Substitutions in a nanobody designed against a putative secreted protein from Streptosporangiaceae

Target sequence: MPRLVPAAASLTLALALASGCANGGAVSHYGKVVQGERDTTVNVRVTPGDRFSLAVPDTTAAGEDWTLITPPDPKVSSYISEEHVEEPSGTPGSTYFVLNAKKPGTTDVVVSPCPSCPPATFHITVSDQQS

Starting nanobody, numbered sequentially along the chain: QVQLQESGGGLVQAGGSLRLSCTVSGRVSSSIPMGWFRQAAGKGREFVAAMQVGLDATYHTDSVKGRFTISKDSAKNTMYLQMNSLKPEDTAVYYCAHFKGPRVRLSEEYVANWGQGTQVTVSS

Here is the predicted structure of the unmutated complex.
């Protein structure tokens, strides 16, 4: 008596797409680090799937602490964490806002060291093209 | 080592445009920012704009955002500052700058090399 054996359709979707991302060397928690400063706007382009961070220099001013005012558009980029990193004595550290690029599009991220302070603005373009 | 030569300054009426050039000699890494500062009479030198080619990133102080554009012609090893919609408040000596390293803050103490400056005067 013949046994019916269903054809197994293997879905290998993830294998082909995963091969294109890791050309930049070792994986870093911070990824591509983009520097910013109060009272400035940064325009930066990243690729879908990239980990990247927005870094701002900490201040010694009492009561100042970098905070996220405008989070990224979640359709374009996800927000992972806010991390403070100390520097050697005599140099202020930095605050890192860690993100992942998701889909092509644009988004702003605005951070400020105090309510009345001029902010740092990051205009982020997520695209497959390198300029 | 790295030498910077500005040109393109001059007198222009408010609302007008100028294009500054910075010719670069010596080796410059694409990971290290290059940019522009300005100094108005009696004031400190302030950041205007920078680019970091290896990161595909540009930086502008908010007072010039949307009016000034920084760019580079790699074939000529020349960096440009296109200044549009000029205001009398933009009057200053403009300096080309090469920063000390790839993780720099956008202030003058982190600049390694300066050009000699070019005067921009915007009349009302």

All structures and all effects on binding described here were computed, and none was measured in an experiment.

The first round introduced R105W into CDR3, and the variant was predicted to bind more weakly than the starting design. The nanobody's Arg105 had rested against Pro57 of the target, whereas with tryptophan the complex could not be modelled reliably. A rigid, uncharged ring may have suited this site less well than a flexible, charged chain.

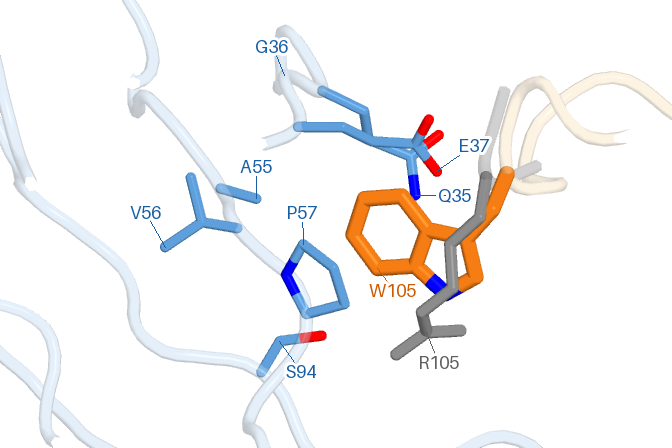
R105W near target Glu37, Pro57 and Ser94, with the old side chain in gray, the new one in orange and target residues in blue. Each close-up shows one of several predicted models, with close polar atoms joined by dashes; some don't hold up in repeat predictions, and the text doesn't count them.

Round 2 tested R103S, also in CDR3, and gave a large predicted loss. Arg103 had only grazed the target's Gln35 and Tyr96, yet the serine variant had no well-defined binding mode. Such faint contacts did not explain the size of the effect.

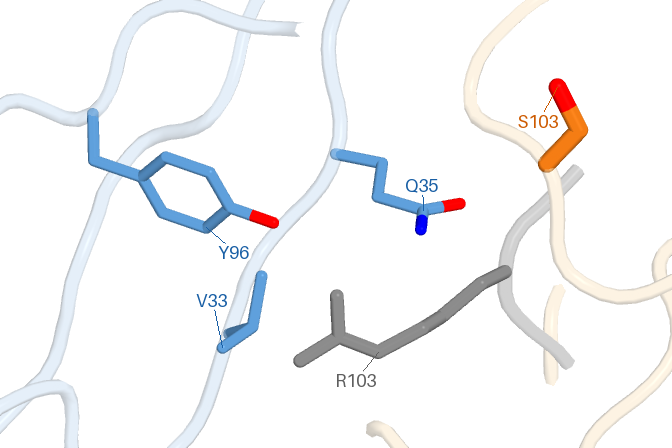
R103S beside target Val33, Gln35 and Tyr96.

In round 3, the CDR2 substitution D56F was predicted to be strongly deleterious. Asp56 had formed a salt bridge and backbone hydrogen bonding with the target's Arg45, as well as a hydrogen bond to its Ser131. Phenylalanine could offer neither the charge nor the side-chain hydrogen bonding, which probably contributed to the uncertain placement of the variant.

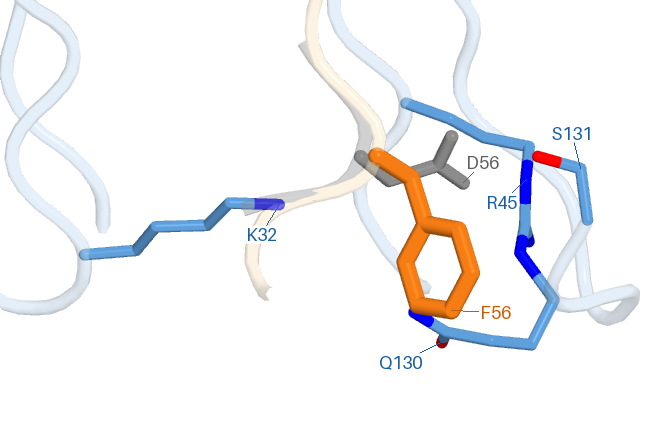
D56F, laid onto the earlier pose, near target Lys32, Arg45 and Ser131.

With R103Q in round 4, the nanobody was predicted to bind much more weakly. Glutamine kept more of arginine's length than serine had, but again no dependable complex emerged. The original light touch on target Gln35 and Tyr96 left this result unexplained too.

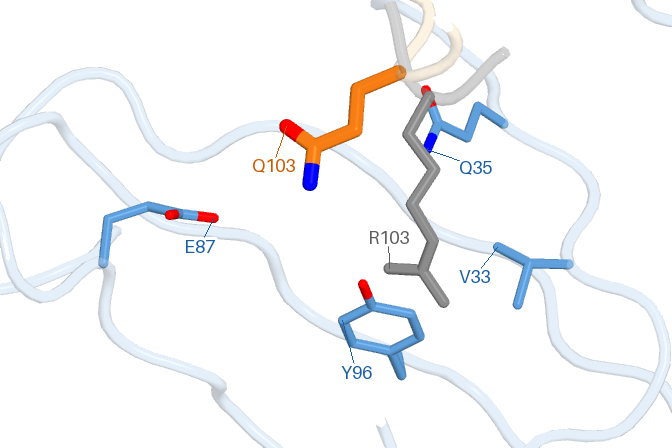
R103Q with target Val33, Gln35, Glu87 and Tyr96.

Round 5 combined V53E+R103G+V104A+Y110G, for a large predicted loss. Val53 in CDR2 and Tyr110 in CDR3 had made no lasting contact with the target, while Arg103 and Val104 had only brushed it around Gln35. The variant's orientation could not be established. The new glycines may have loosened CDR3, but no single substitution could be held responsible.

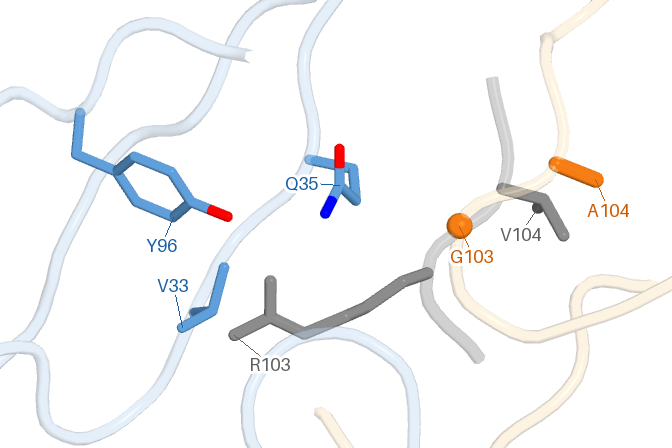
R103G and V104A near target Val33, Gln35 and Tyr96.

Round 6 combined L55D+A57I+Y59R+R103N and was predicted to tighten binding. In CDR2, Asp55 kept the backbone hydrogen bond to the target's Lys32, although it lost the packing that leucine had provided. Ala57 had reached only target Val44, whereas the larger Ile57 also lay against Lys32 and Val34. Arg59 preserved the tyrosine's packing on target Val42 and added a hydrogen bond to the backbone of Gln35. In CDR3, Asn103 lightly touched target Val33 and Gln35, so arginine was dispensable there, at least in this combination. Fuller coverage of the target's valines and the new hydrogen bond were plausible sources of the gain, but the substitutions were not separated. All four were carried forward in the best design so far.

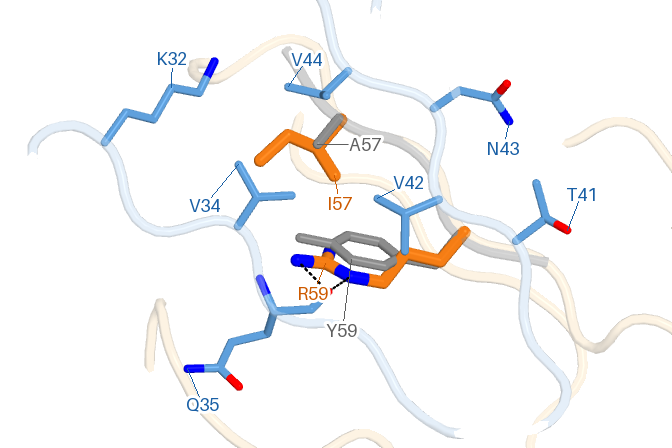
A57I and Y59R against target Lys32, Val34, Gln35, Val42 and Val44.

In round 7, D56S was predicted to weaken binding greatly relative to this new design. Asp56 had been both packed against and salt-bridged to the target's Arg45, and the serine variant could not be placed with any certainty. A small polar group apparently could not stand in for the carboxylate.

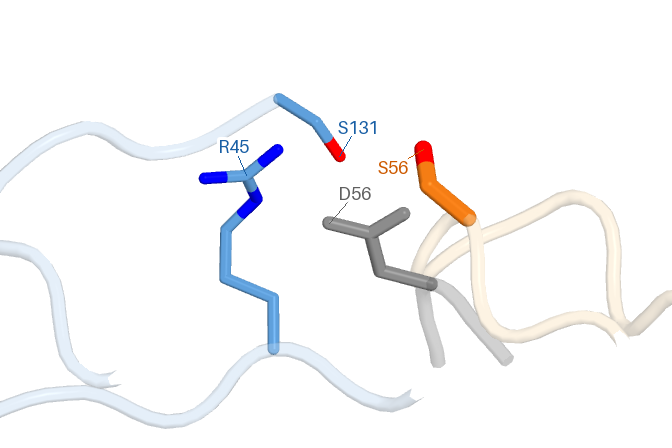
D56S, laid onto the earlier pose, beside target Arg45 and Ser131.

Round 8 repeated D56F in the new background, and the predicted loss was again large. The charge pairing with target Arg45 was removed, and no credible complex was obtained. The neighbouring CDR2 substitutions had evidently not made an aromatic ring acceptable here.

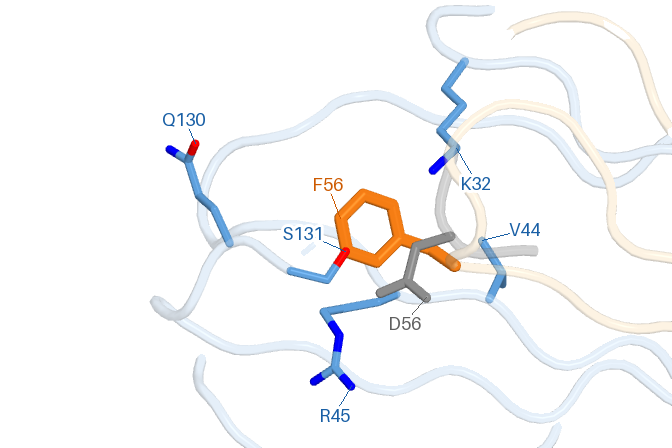
D56F, laid onto the earlier pose, with target Lys32, Val44 and Arg45.

The substitution I57V in round 9 was predicted to be strongly deleterious. Ile57 had packed against the target's Lys32, Val34 and Val44, and shortening it by one carbon left the binding mode unresolved. Isoleucine's reach may have mattered in this background, although the starting design had docked with only alanine here, so size alone was an incomplete explanation.

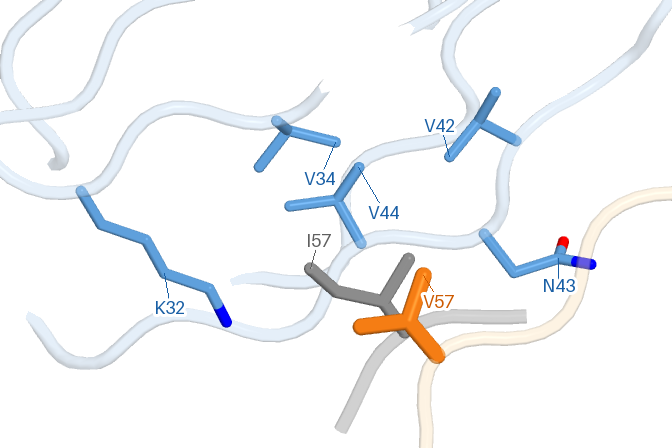
I57V among target Lys32, Val34, Val42 and Val44.

Round 10 tested D56Q, which was predicted to bind far more weakly. Glutamine could form hydrogen bonds but lacked the charge with which Asp56 had engaged the target's Arg45, and the variant found no convincing position. Together with the serine and phenylalanine results, this suggested a need for the salt bridge.

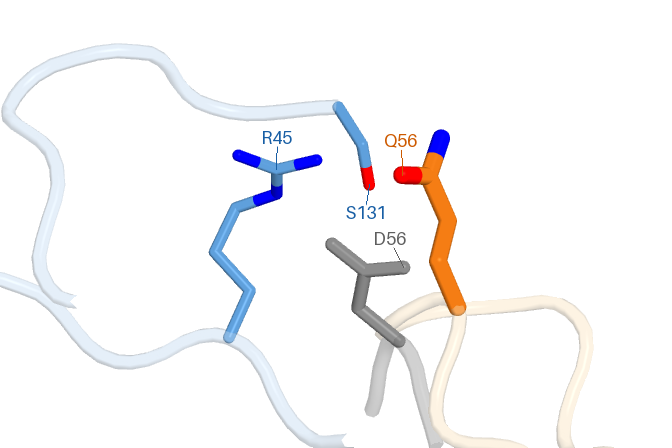
D56Q, laid onto the earlier pose, near target Arg45 and Ser131.

A large predicted loss followed I57S in round 11. Serine put a short polar group where isoleucine had covered the target's Val34 and Val44 and touched Lys32, and the modelled complex became unreliable. This was consistent with a largely hydrophobic patch that favored isoleucine's nonpolar bulk.

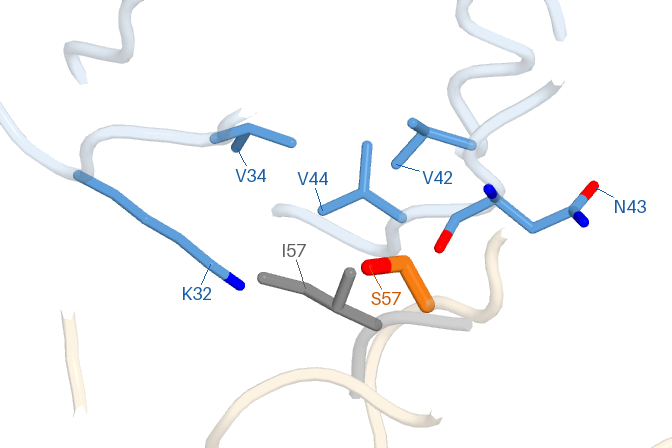
I57S, laid onto the earlier pose, facing target Lys32, Val34 and Val44.

In round 12, D55F was predicted to reduce binding sharply. Asp55 had held the target's Lys32 through a backbone hydrogen bond, which phenylalanine could in principle have kept, yet no clear binding mode remained. Because uncharged leucine had been accommodated in the starting design, the ring's bulk may have mattered as well as any loss of attraction to the lysine.

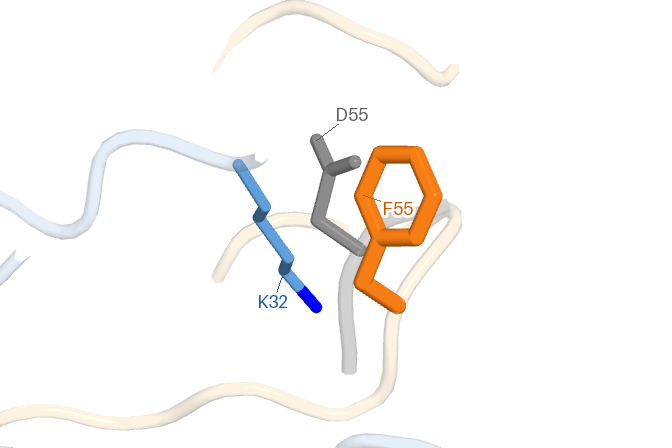
D55F, laid onto the earlier pose, next to target Lys32.

Round 13 introduced S31D into CDR1 and was predicted to be beneficial. Neither serine nor aspartate made persistent contact with the target, so the contacts did not account for the gain. An indirect effect on loop shape or overall charge was possible. Asp31 was retained in the best design so far.

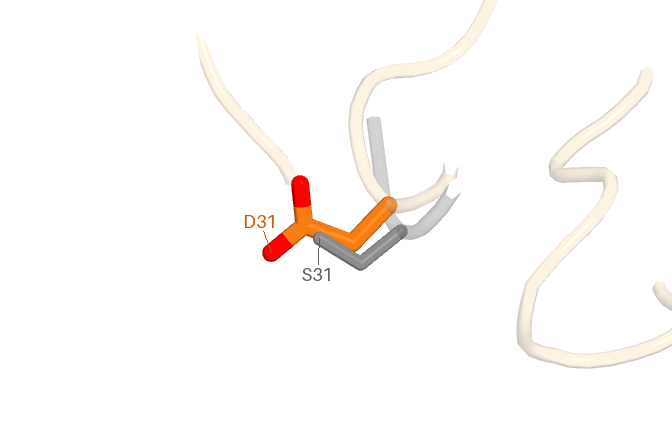
S31D, with no target residue close enough to be drawn.

With R105N in round 14, predicted binding was weaker. By this stage the nanobody's Arg105 formed a salt bridge with the target's Glu37 in addition to packing on Pro57, whereas asparagine only skimmed both. As with tryptophan earlier, the loss suggested that this loop surface preferred a long, positively charged side chain.

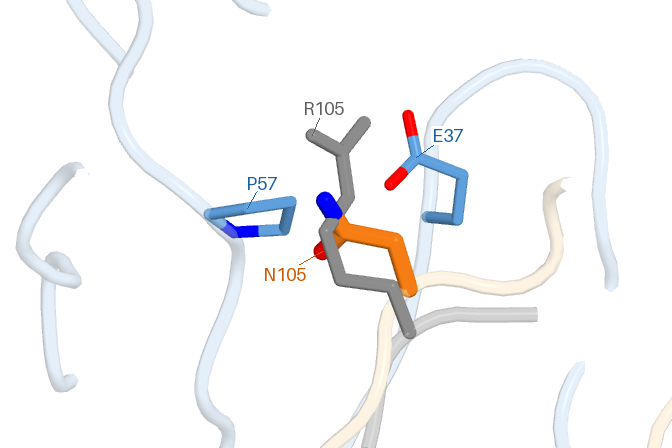
R105N beside target Glu37 and Pro57.

Round 15 tested M34I in CDR1 and yielded a predicted gain. Neither methionine nor isoleucine engaged the target steadily, but the nanobody shifted on its surface. This position usually points into a nanobody's core, so a branched side chain may have adjusted the support beneath the loops, although the contacts did not establish this. Ile34 was carried forward.

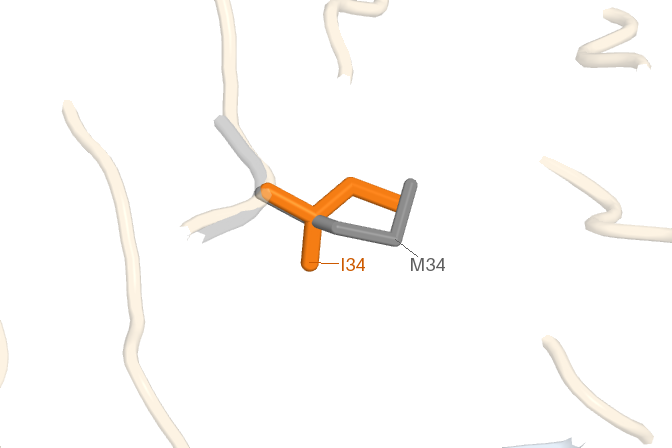
M34I, with the old nanobody laid onto the new pose and no target residue near enough to be drawn.

In round 16, the CDR2 substitution T58V was predicted to be deleterious. Thr58 had bonded to the target's Asn43 both backbone to backbone and through its side chain. Valine, similar in shape but lacking the hydroxyl, kept only the backbone pairing. The missing side-chain hydrogen bond was therefore the likely cause.

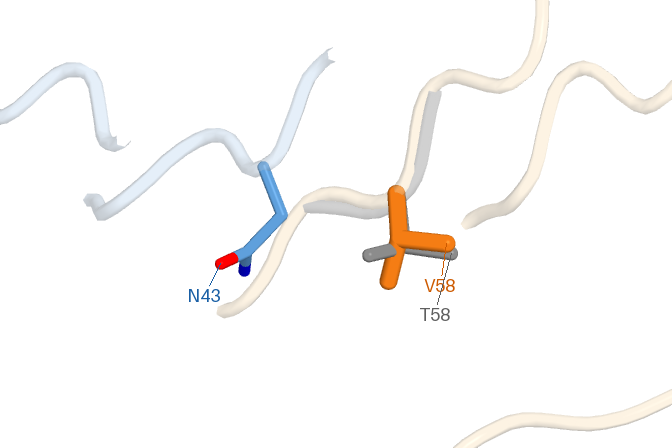
T58V opposite target Asn43.

Round 17 combined R27S+D56E+R59E+L106A, and the variant was predicted to bind much more weakly. Arg27 in CDR1 had had no regular target contact. Asp56 had paired with target Arg45, Arg59 had engaged Gln35 and Val42, and Leu106 in CDR3 had packed on Glu37 and bonded to it through the backbone. The variant could not be docked convincingly. Glutamate kept the charge at position 56 but lengthened the side chain, Glu59 could not donate arginine's hydrogen bond, and Ala106 offered less packing surface. Any of these might have contributed.

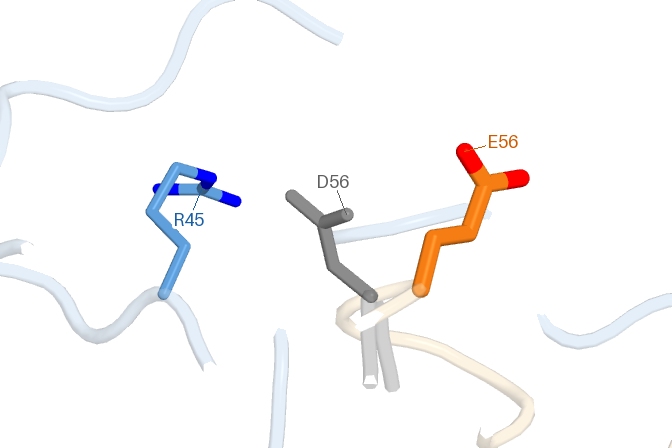
D56E, laid onto the earlier pose, beside target Arg45.

In round 18, V104S in CDR3 was predicted to bind more tightly. Serine, like valine, made only marginal contact with the target's Gln35, but the nanobody moved. Its Arg105 gave up the salt bridge to target Glu37 and gained hydrogen bonds to Ser94 and to the backbone of Pro92 and Gly93, while Leu106 lost its backbone hydrogen bond to Glu37. The benefit thus appeared to come from a repositioned loop, and Ser104 was kept.

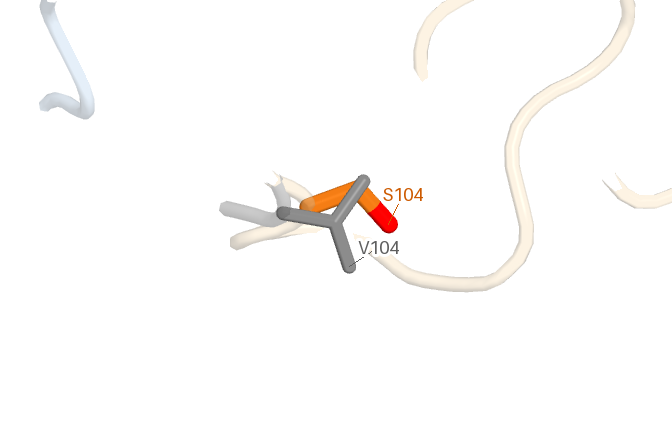
V104S, with no target residue within drawing range.

The best design overall carried S31D+M34I+L55D+A57I+Y59R+R103N+V104S. Its interface was modelled with confidence, and it was predicted to bind far more tightly than the starting nanobody.

Final sequence: QVQLQESGGGLVQAGGSLRLSCTVSGRVSSDIPIGWFRQAAGKGREFVAAMQVGDDITRHTDSVKGRFTISKDSAKNTMYLQMNSLKPEDTAVYYCAHFKGPNSRLSEEYVANWGQGTQVTVSS

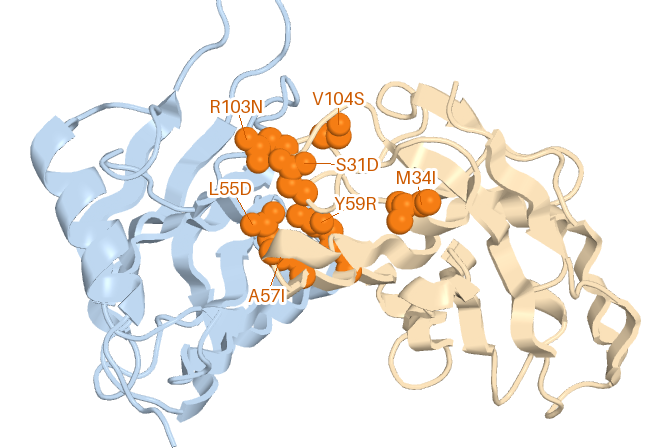
The final complex, with the target in pale blue, the nanobody in pale orange and the substituted side chains as orange spheres.

Overall, the predictions favored a binder whose CDR2 and adjoining framework ran along the target from Asp39 to Arg45, with backbone pairing from nanobody residues 56, 58, 60 and 62. The framework residues Phe47, His60, Thr61 and Asp62 held the target's Asp39 to Thr41 and were never varied, so the cost of placing Asp62 near the like-charged Asp39 remained unknown. In CDR2, the preferred side chains were an aspartate at 56 for target Arg45, isoleucine at 57 for Val34 and Val44, and a hydroxyl-bearing threonine at 58 for Asn43. Asp55 beside target Lys32 and Arg59 across Gln35 and Val42 were supported as part of a combination.

In CDR3, the predictions favored a long hydrogen-bond donor, Arg105, reaching the target's Pro57 and Pro92 to Ser94, with the small, polar Ser104 beside it. Away from the contact surface, they favored Asp31 and Ile34. They disfavored neutral residues at 56, aromatic rings at 55 and 105, shortening Ile57 or Arg105, and removing the hydroxyl at 58. Position 103 called for caution despite its light contacts, since serine and glutamine each gave large predicted losses and asparagine was accepted only alongside other substitutions.